Side-chain replacements in a minibinder against HypC

The starting design was a 74-residue minibinder that laid three helices against the hydrogenase assembly protein HypC from Bacillota, covering the target's N-terminus and C-terminal helix. All structures and binding effects described here, however plausible, were computed rather than measured.

Target sequence: MCLAVPLKITEINGNDALAEIEGVKRKIRVDFIENPSVGDYVIVHAGFAIEKLEEEHALENLKLIKEVTDALESI

Starting design: SSAKAEIRRLVDLLAAGGGRLAERIRRGAERFLADLPEDDPRVARARRLARRIVRQQERIARRIPGSPYLPPHQ

Backbone model:
């Protein structure tokens, strides 16, 4: 099973980009994404963005991830 | 499979990227799983959340034909 966690692109410089989840930044490559933009949500595998995810679906996924991480930290 | 085992599997998947986020998640999960009994309502809730995430991931996977899960190196 492969967990597709959406990351939000926050900076782009050529084919290099920064993306984040929960405020933590990751360096990624965007070579395979057509017209990558800051604010896009992407699925990342092995350091590469492989697919854009629609914002509504990305936000639903991130909300559930936040809920579980908050629950784990509540004690 | 037990509720704690399901939660641990999700935690391992969330933390697979490494770094500070993974470290934070593993620390919270370690305390949570060690300190709460299997029948604690918070454990049951976390299992339900874990199952919802898995179902959402399956829906995403069905919408990406030949992926997500295709490595960029194919």

Binder L13 and L14 in helix 1 rested on target L3. In helix 2, R24 formed a salt bridge with target E73, and F32 lay against target A71, L72 and I75. Helix 3 set I53 on target L64, I65 and V68, while Q56 and Q57 hydrogen-bonded to target N61 and the A4 backbone, respectively. Each variant was made from, and compared with, the best design so far, termed the parent sequence.

A50L/P72A was predicted to be beneficial and became the parent sequence. In helix 3, L50 just reached target V68, whereas alanine had made no steady contact; loop position 72 stayed free. Binder G17 gained a backbone hydrogen bond to target M1, and L21 settled on target L3 and I65, although helix 1 lost some packing. Neither replacement was tested alone.

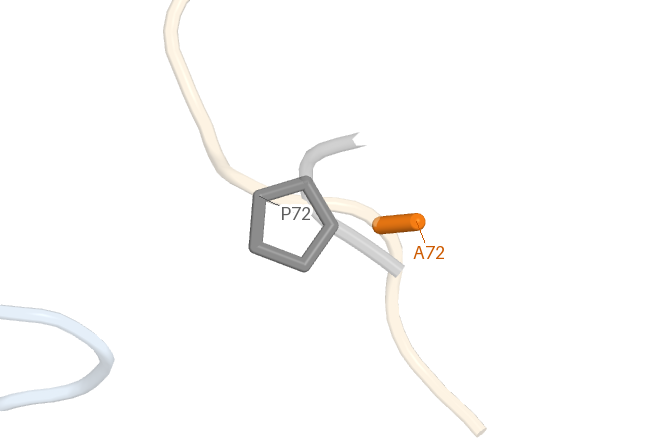
P72A, with no target residue near enough to draw; close-ups show old side chains in gray, new ones in orange and target residues in blue. In every panel, a dashed line is a polar contact in that particular model; the text goes by what most predictions agree on, which may be fewer bonds.

L14I/R42I was strongly disfavored by the calculation. Binder L14 had lightly touched target M1 and L3, and R42 in helix 3 had grazed target S74 and I75. The variant had no reliable pose, so the cause was unclear, although β-branched isoleucine generally suits helices less well.

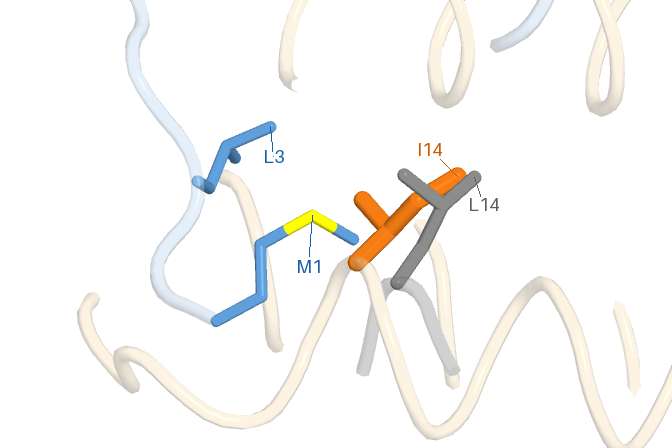
L14I beside target M1 and L3.

Q57M/I64L was much less likely to bind, by the model. M57 still packed against target L3 and A4 but, lacking glutamine's amide, lost the hydrogen bond to the A4 backbone. In the loop after helix 3, L64 gave up isoleucine's contact with target I50. Either loss could have been responsible.

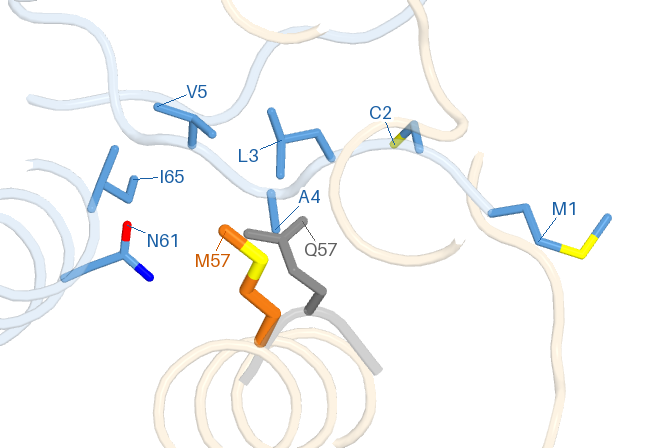
Q57M with target M1 to V5, N61 and I65.

Q56T was predicted to be neutral and was not kept. The shorter threonine only brushed target N61 and L64, suggesting that glutamine's hydrogen bond to N61 was dispensable.

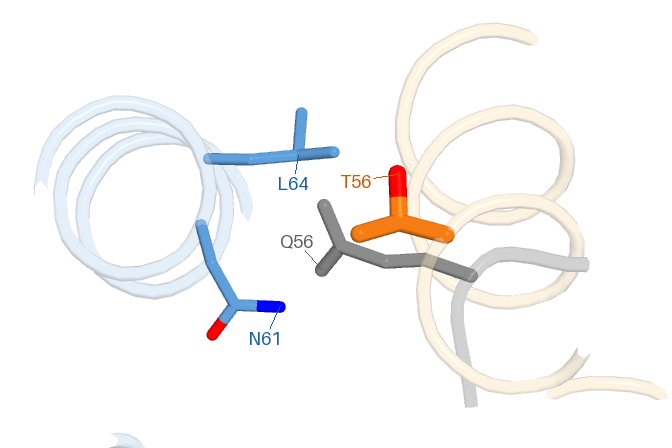
Q56T beside target N61 and L64.

H73N made little predicted difference, and the parent sequence stood. Neither side chain at this position in the binder's tail held a steady target contact.

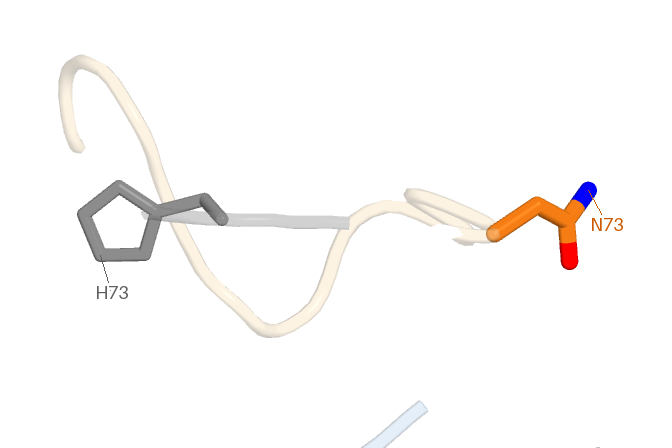
H73N, with no target residue close enough to draw.

For I25T/H73S, the predicted effect was strongly negative. I25 in helix 2 had lightly met target L3, T69 and L72, while H73 had no steady partner. No dependable pose emerged, but polar threonine may have been a poor match for that largely nonpolar patch.

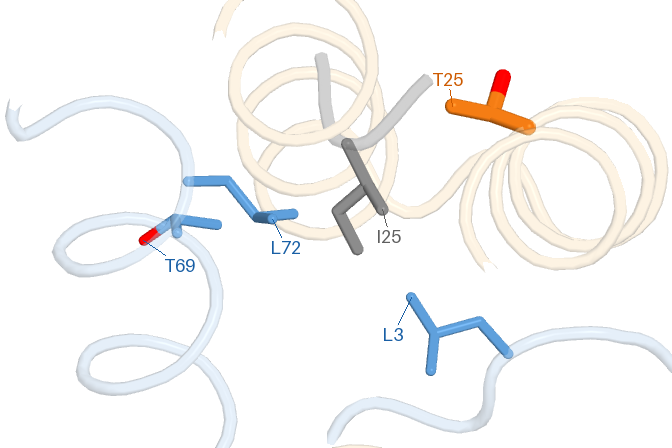
I25T laid onto the parent pose, with target L3, T69 and L72.

A72Y was neither favored nor disfavored by the calculation and was set aside. Binder L13 gained a backbone hydrogen bond to target M1, but the tyrosine, like the alanine before it, found no lasting contact from the tail.

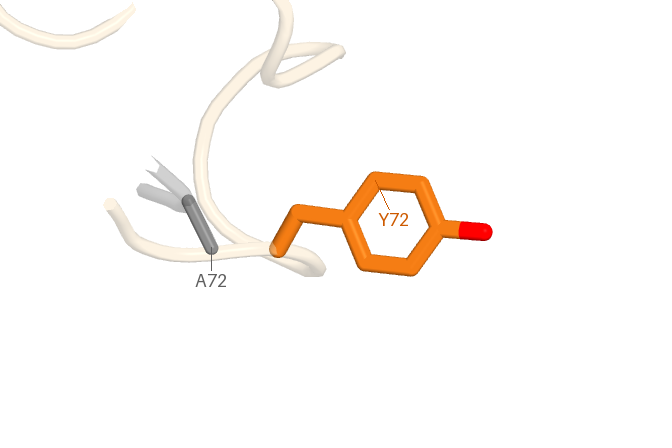
A72Y, with no target residue within drawing range.

L14Y was predicted to be highly deleterious. Tyrosine traded leucine's light contacts with target M1 and L3 for a marginal one with I65, and binder L21 and Q57 lost packing on target I65 and M1, respectively. Together with the isoleucine variant, this suggested that leucine's particular shape mattered here.

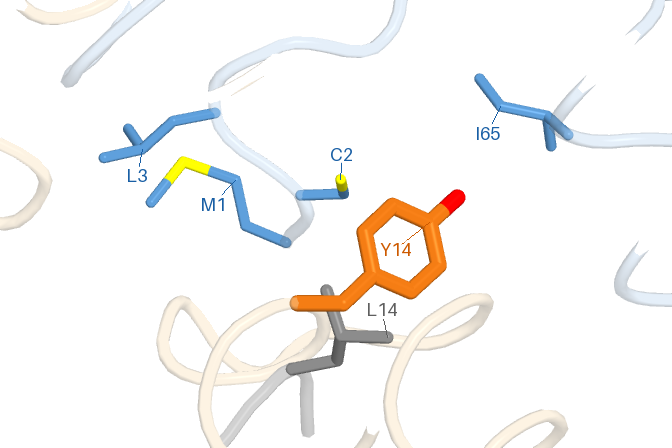
L14Y with target M1, C2, L3 and I65.

The calculation strongly disfavored A29L/R31E. In helix 2, A29 had sat against target L72, and R31 had grazed target I75. Leucine may have crowded a close fit, or the charge reversal may have been costly; no credible pose was available for inspection.

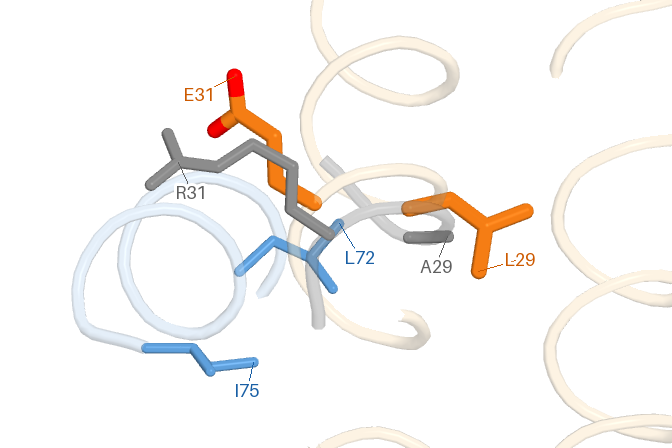
A29L and R31E beside target L72 and I75.

G28I/D35L had a neutral predicted effect and was not carried forward. Where glycine in helix 2 had scarcely reached target L72, I28 packed against target T69, L72 and E73, and L35 kept aspartate's contact with target I75. The added packing brought no evident advantage.

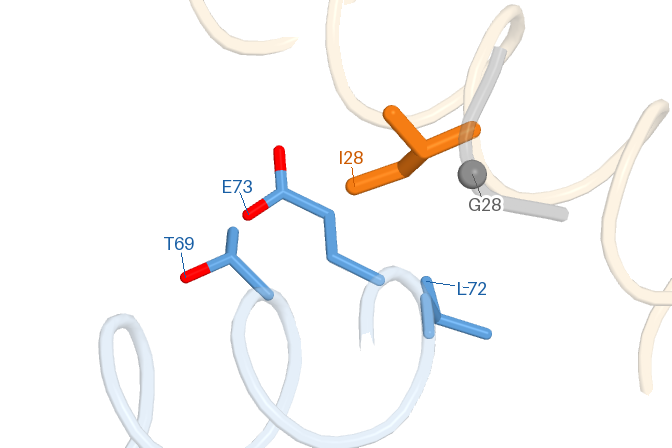
G28I with target T69, L72 and E73.

F32W made binding far less likely, by the model. Tryptophan hydrogen-bonded to the backbone of target A71 and stayed on L72, but lost phenylalanine's packing with A71 and I75. The smaller ring probably fitted this nonpolar end of the target helix better.

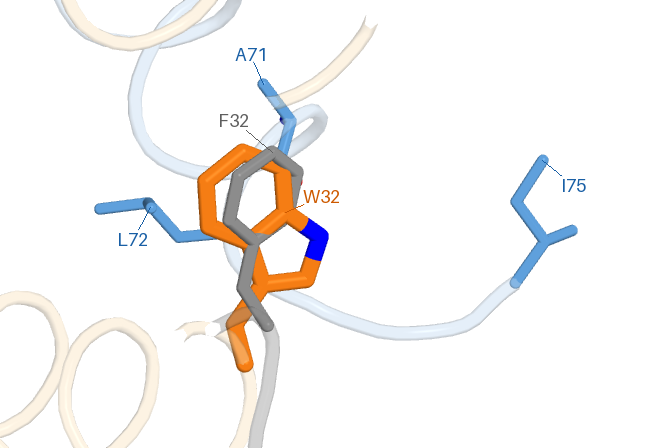
F32W with target A71, L72 and I75.

I60Y was predicted to be neutral, leaving the parent sequence unchanged. From helix 3, tyrosine kept the contact with target I43 and exchanged packing on A4 for a hydrogen bond to N61, while binder I53 left target V68. Gains and losses may have cancelled.

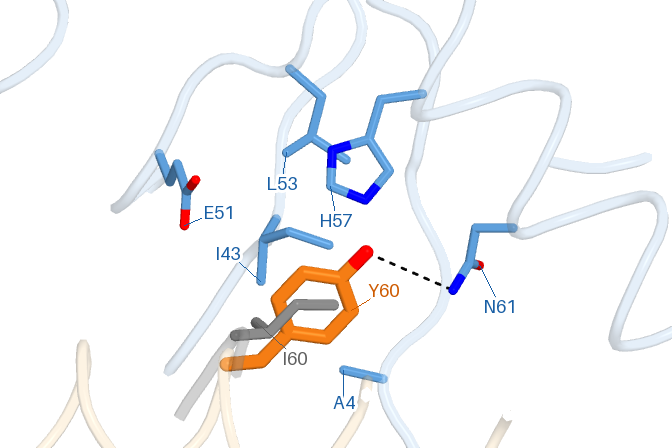
I60Y among target A4, I43, E51, L53, H57 and N61.

The predicted effect of L14W/R42H was strongly negative. The original residues had lightly touched opposite ends of the target chain, M1 and L3 at one and S74 and I75 at the other, and the variant could not be placed reliably. This fitted a preference for leucine at binder position 14, although R42H may have contributed.

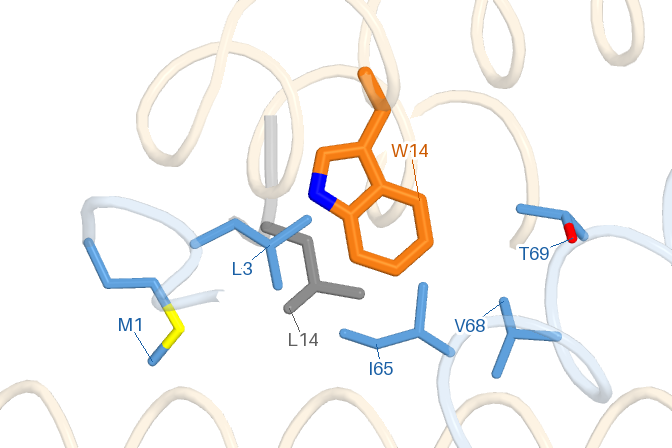
L14W laid onto the parent pose, with target M1, L3, I65, V68 and T69.

Q57L/R63Q was heavily disfavored by the calculation. Leucine could not supply Q57's hydrogen bond to the target A4 backbone, nor glutamine R63's salt bridge to target E51. No trustworthy pose resulted, plausibly because helix 3 relied on one or both of these polar anchors.

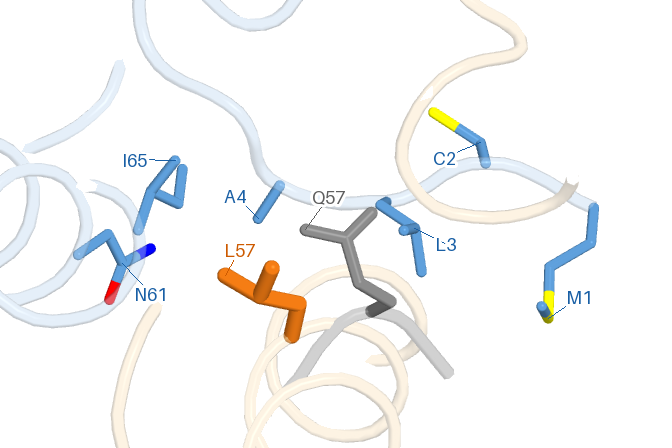
Q57L with target M1 to A4, N61 and I65.

L21I was more likely to bind, by the model, and entered the parent sequence. Leucine in helix 2 had contacted target L3 and I65; isoleucine contacted L3 and V5, and binder I25 now packed against target V68. Moving the side-chain branch apparently improved the fit to the target's nonpolar N-terminal segment.

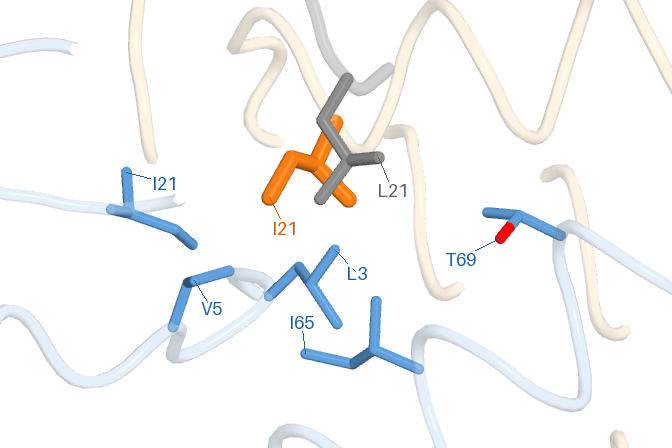
Binder L21I among target L3, V5, I21, I65 and T69.

R20Y/Y69W was predicted to be severely deleterious. R20 in helix 2 had skimmed target I21 and V24, and tail residue Y69 had skimmed target M1 and C2. The variant gave no reliable pose, and those faint contacts did not explain why.

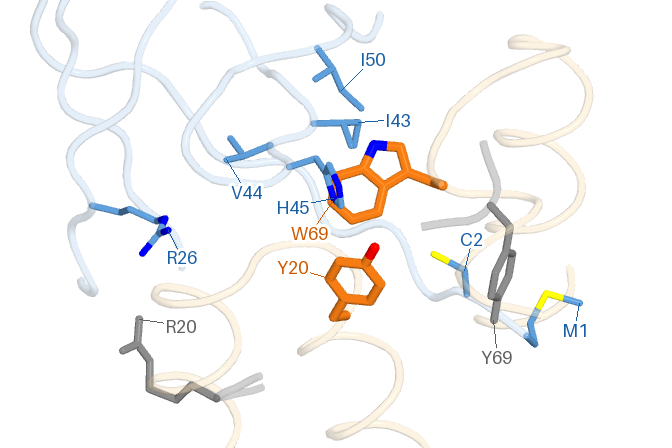
Y69W and R20Y with target M1, C2, R26, I43 to H45 and I50.

R31E alone had a large negative predicted effect. Either side chain only grazed target I75, but binder L13 lost packing on target M1, R24 lost packing on target E73, and R52 lost its salt bridge to target E67. Glutamate may have been repelled by the target's acidic C-terminal region. This replacement could also have accounted for the A29L/R31E result.

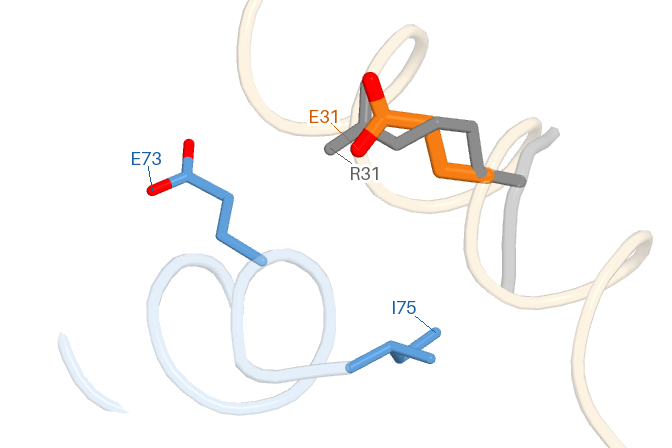
R31E beside target E73 and I75.

I53L/E58R was favored by the calculation and became the parent sequence. In helix 3, L53 kept isoleucine's contacts with target L64, I65 and V68, and position 58 still only brushed target M1. Binder A29, F32 and L50 gained packing on target L72, A71 and V68, respectively, although R52 lost its salt bridge to target E67. The helices may have seated more closely, but neither replacement could be credited separately.

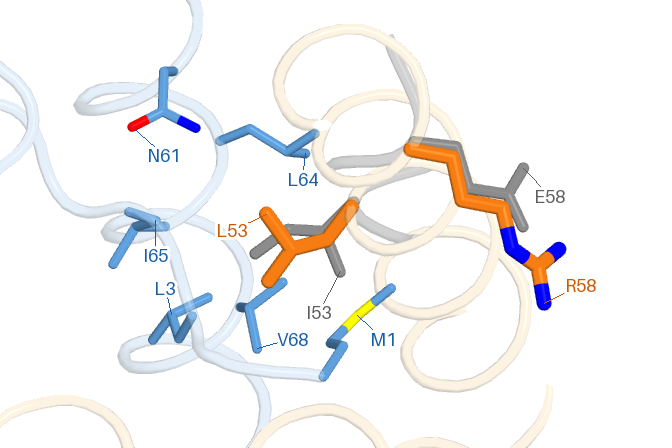
I53L and E58R with target M1, L3, N61, L64, I65 and V68.

I25T alone was much less likely to bind, by the model. Isoleucine had packed against target V68, whereas threonine held no steady contact. The binder shifted, and its L13 and I21 came away from target M1 and L3. As with I25T/H73S, the position appeared to need a nonpolar side chain.

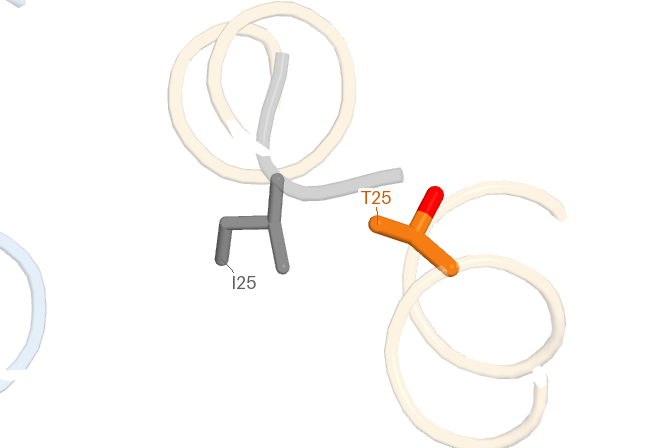
I25T with the old binder laid onto the new pose and no target residue near enough to draw.

The best design overall carried L21I/A50L/I53L/E58R/P72A. It had a confidently predicted interface and was far more likely to bind than the starting design, by the model.

Final design: SSAKAEIRRLVDLLAAGGGRIAERIRRGAERFLADLPEDDPRVARARRLLRRLVRQQRRIARRIPGSPYLPAHQ

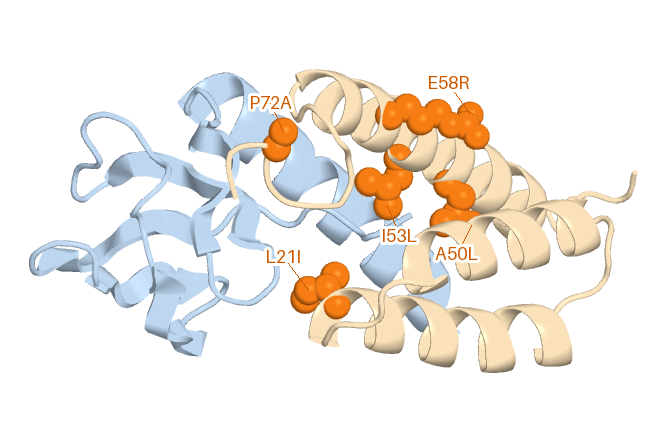
The final complex, with the target in pale blue, the binder in pale orange and side chains that differ from the start as orange spheres.

The predictions favored a binder that covered both the target's N-terminal segment and its C-terminal helix with closely fitted nonpolar side chains. Binder L14 and I21 suited the region around target L3; I25, L50 and L53 gathered around target V68; and F32 covered target A71, L72 and I75. Polar support came from binder Q57 at the target A4 backbone, R63 at target E51 and E54, and R24 at target E22 and E73, although none was tested in isolation.

The calculation disfavored larger aromatics at binder positions 14 and 32, threonine at 25, a negative charge at 31, and both variants lacking the Q57 amide. Positions 28, 35, 56 and 60, and the tail at 72 and 73, tolerated the replacements tried. Shape at the nonpolar core appeared to matter more for predicted binding than added bulk.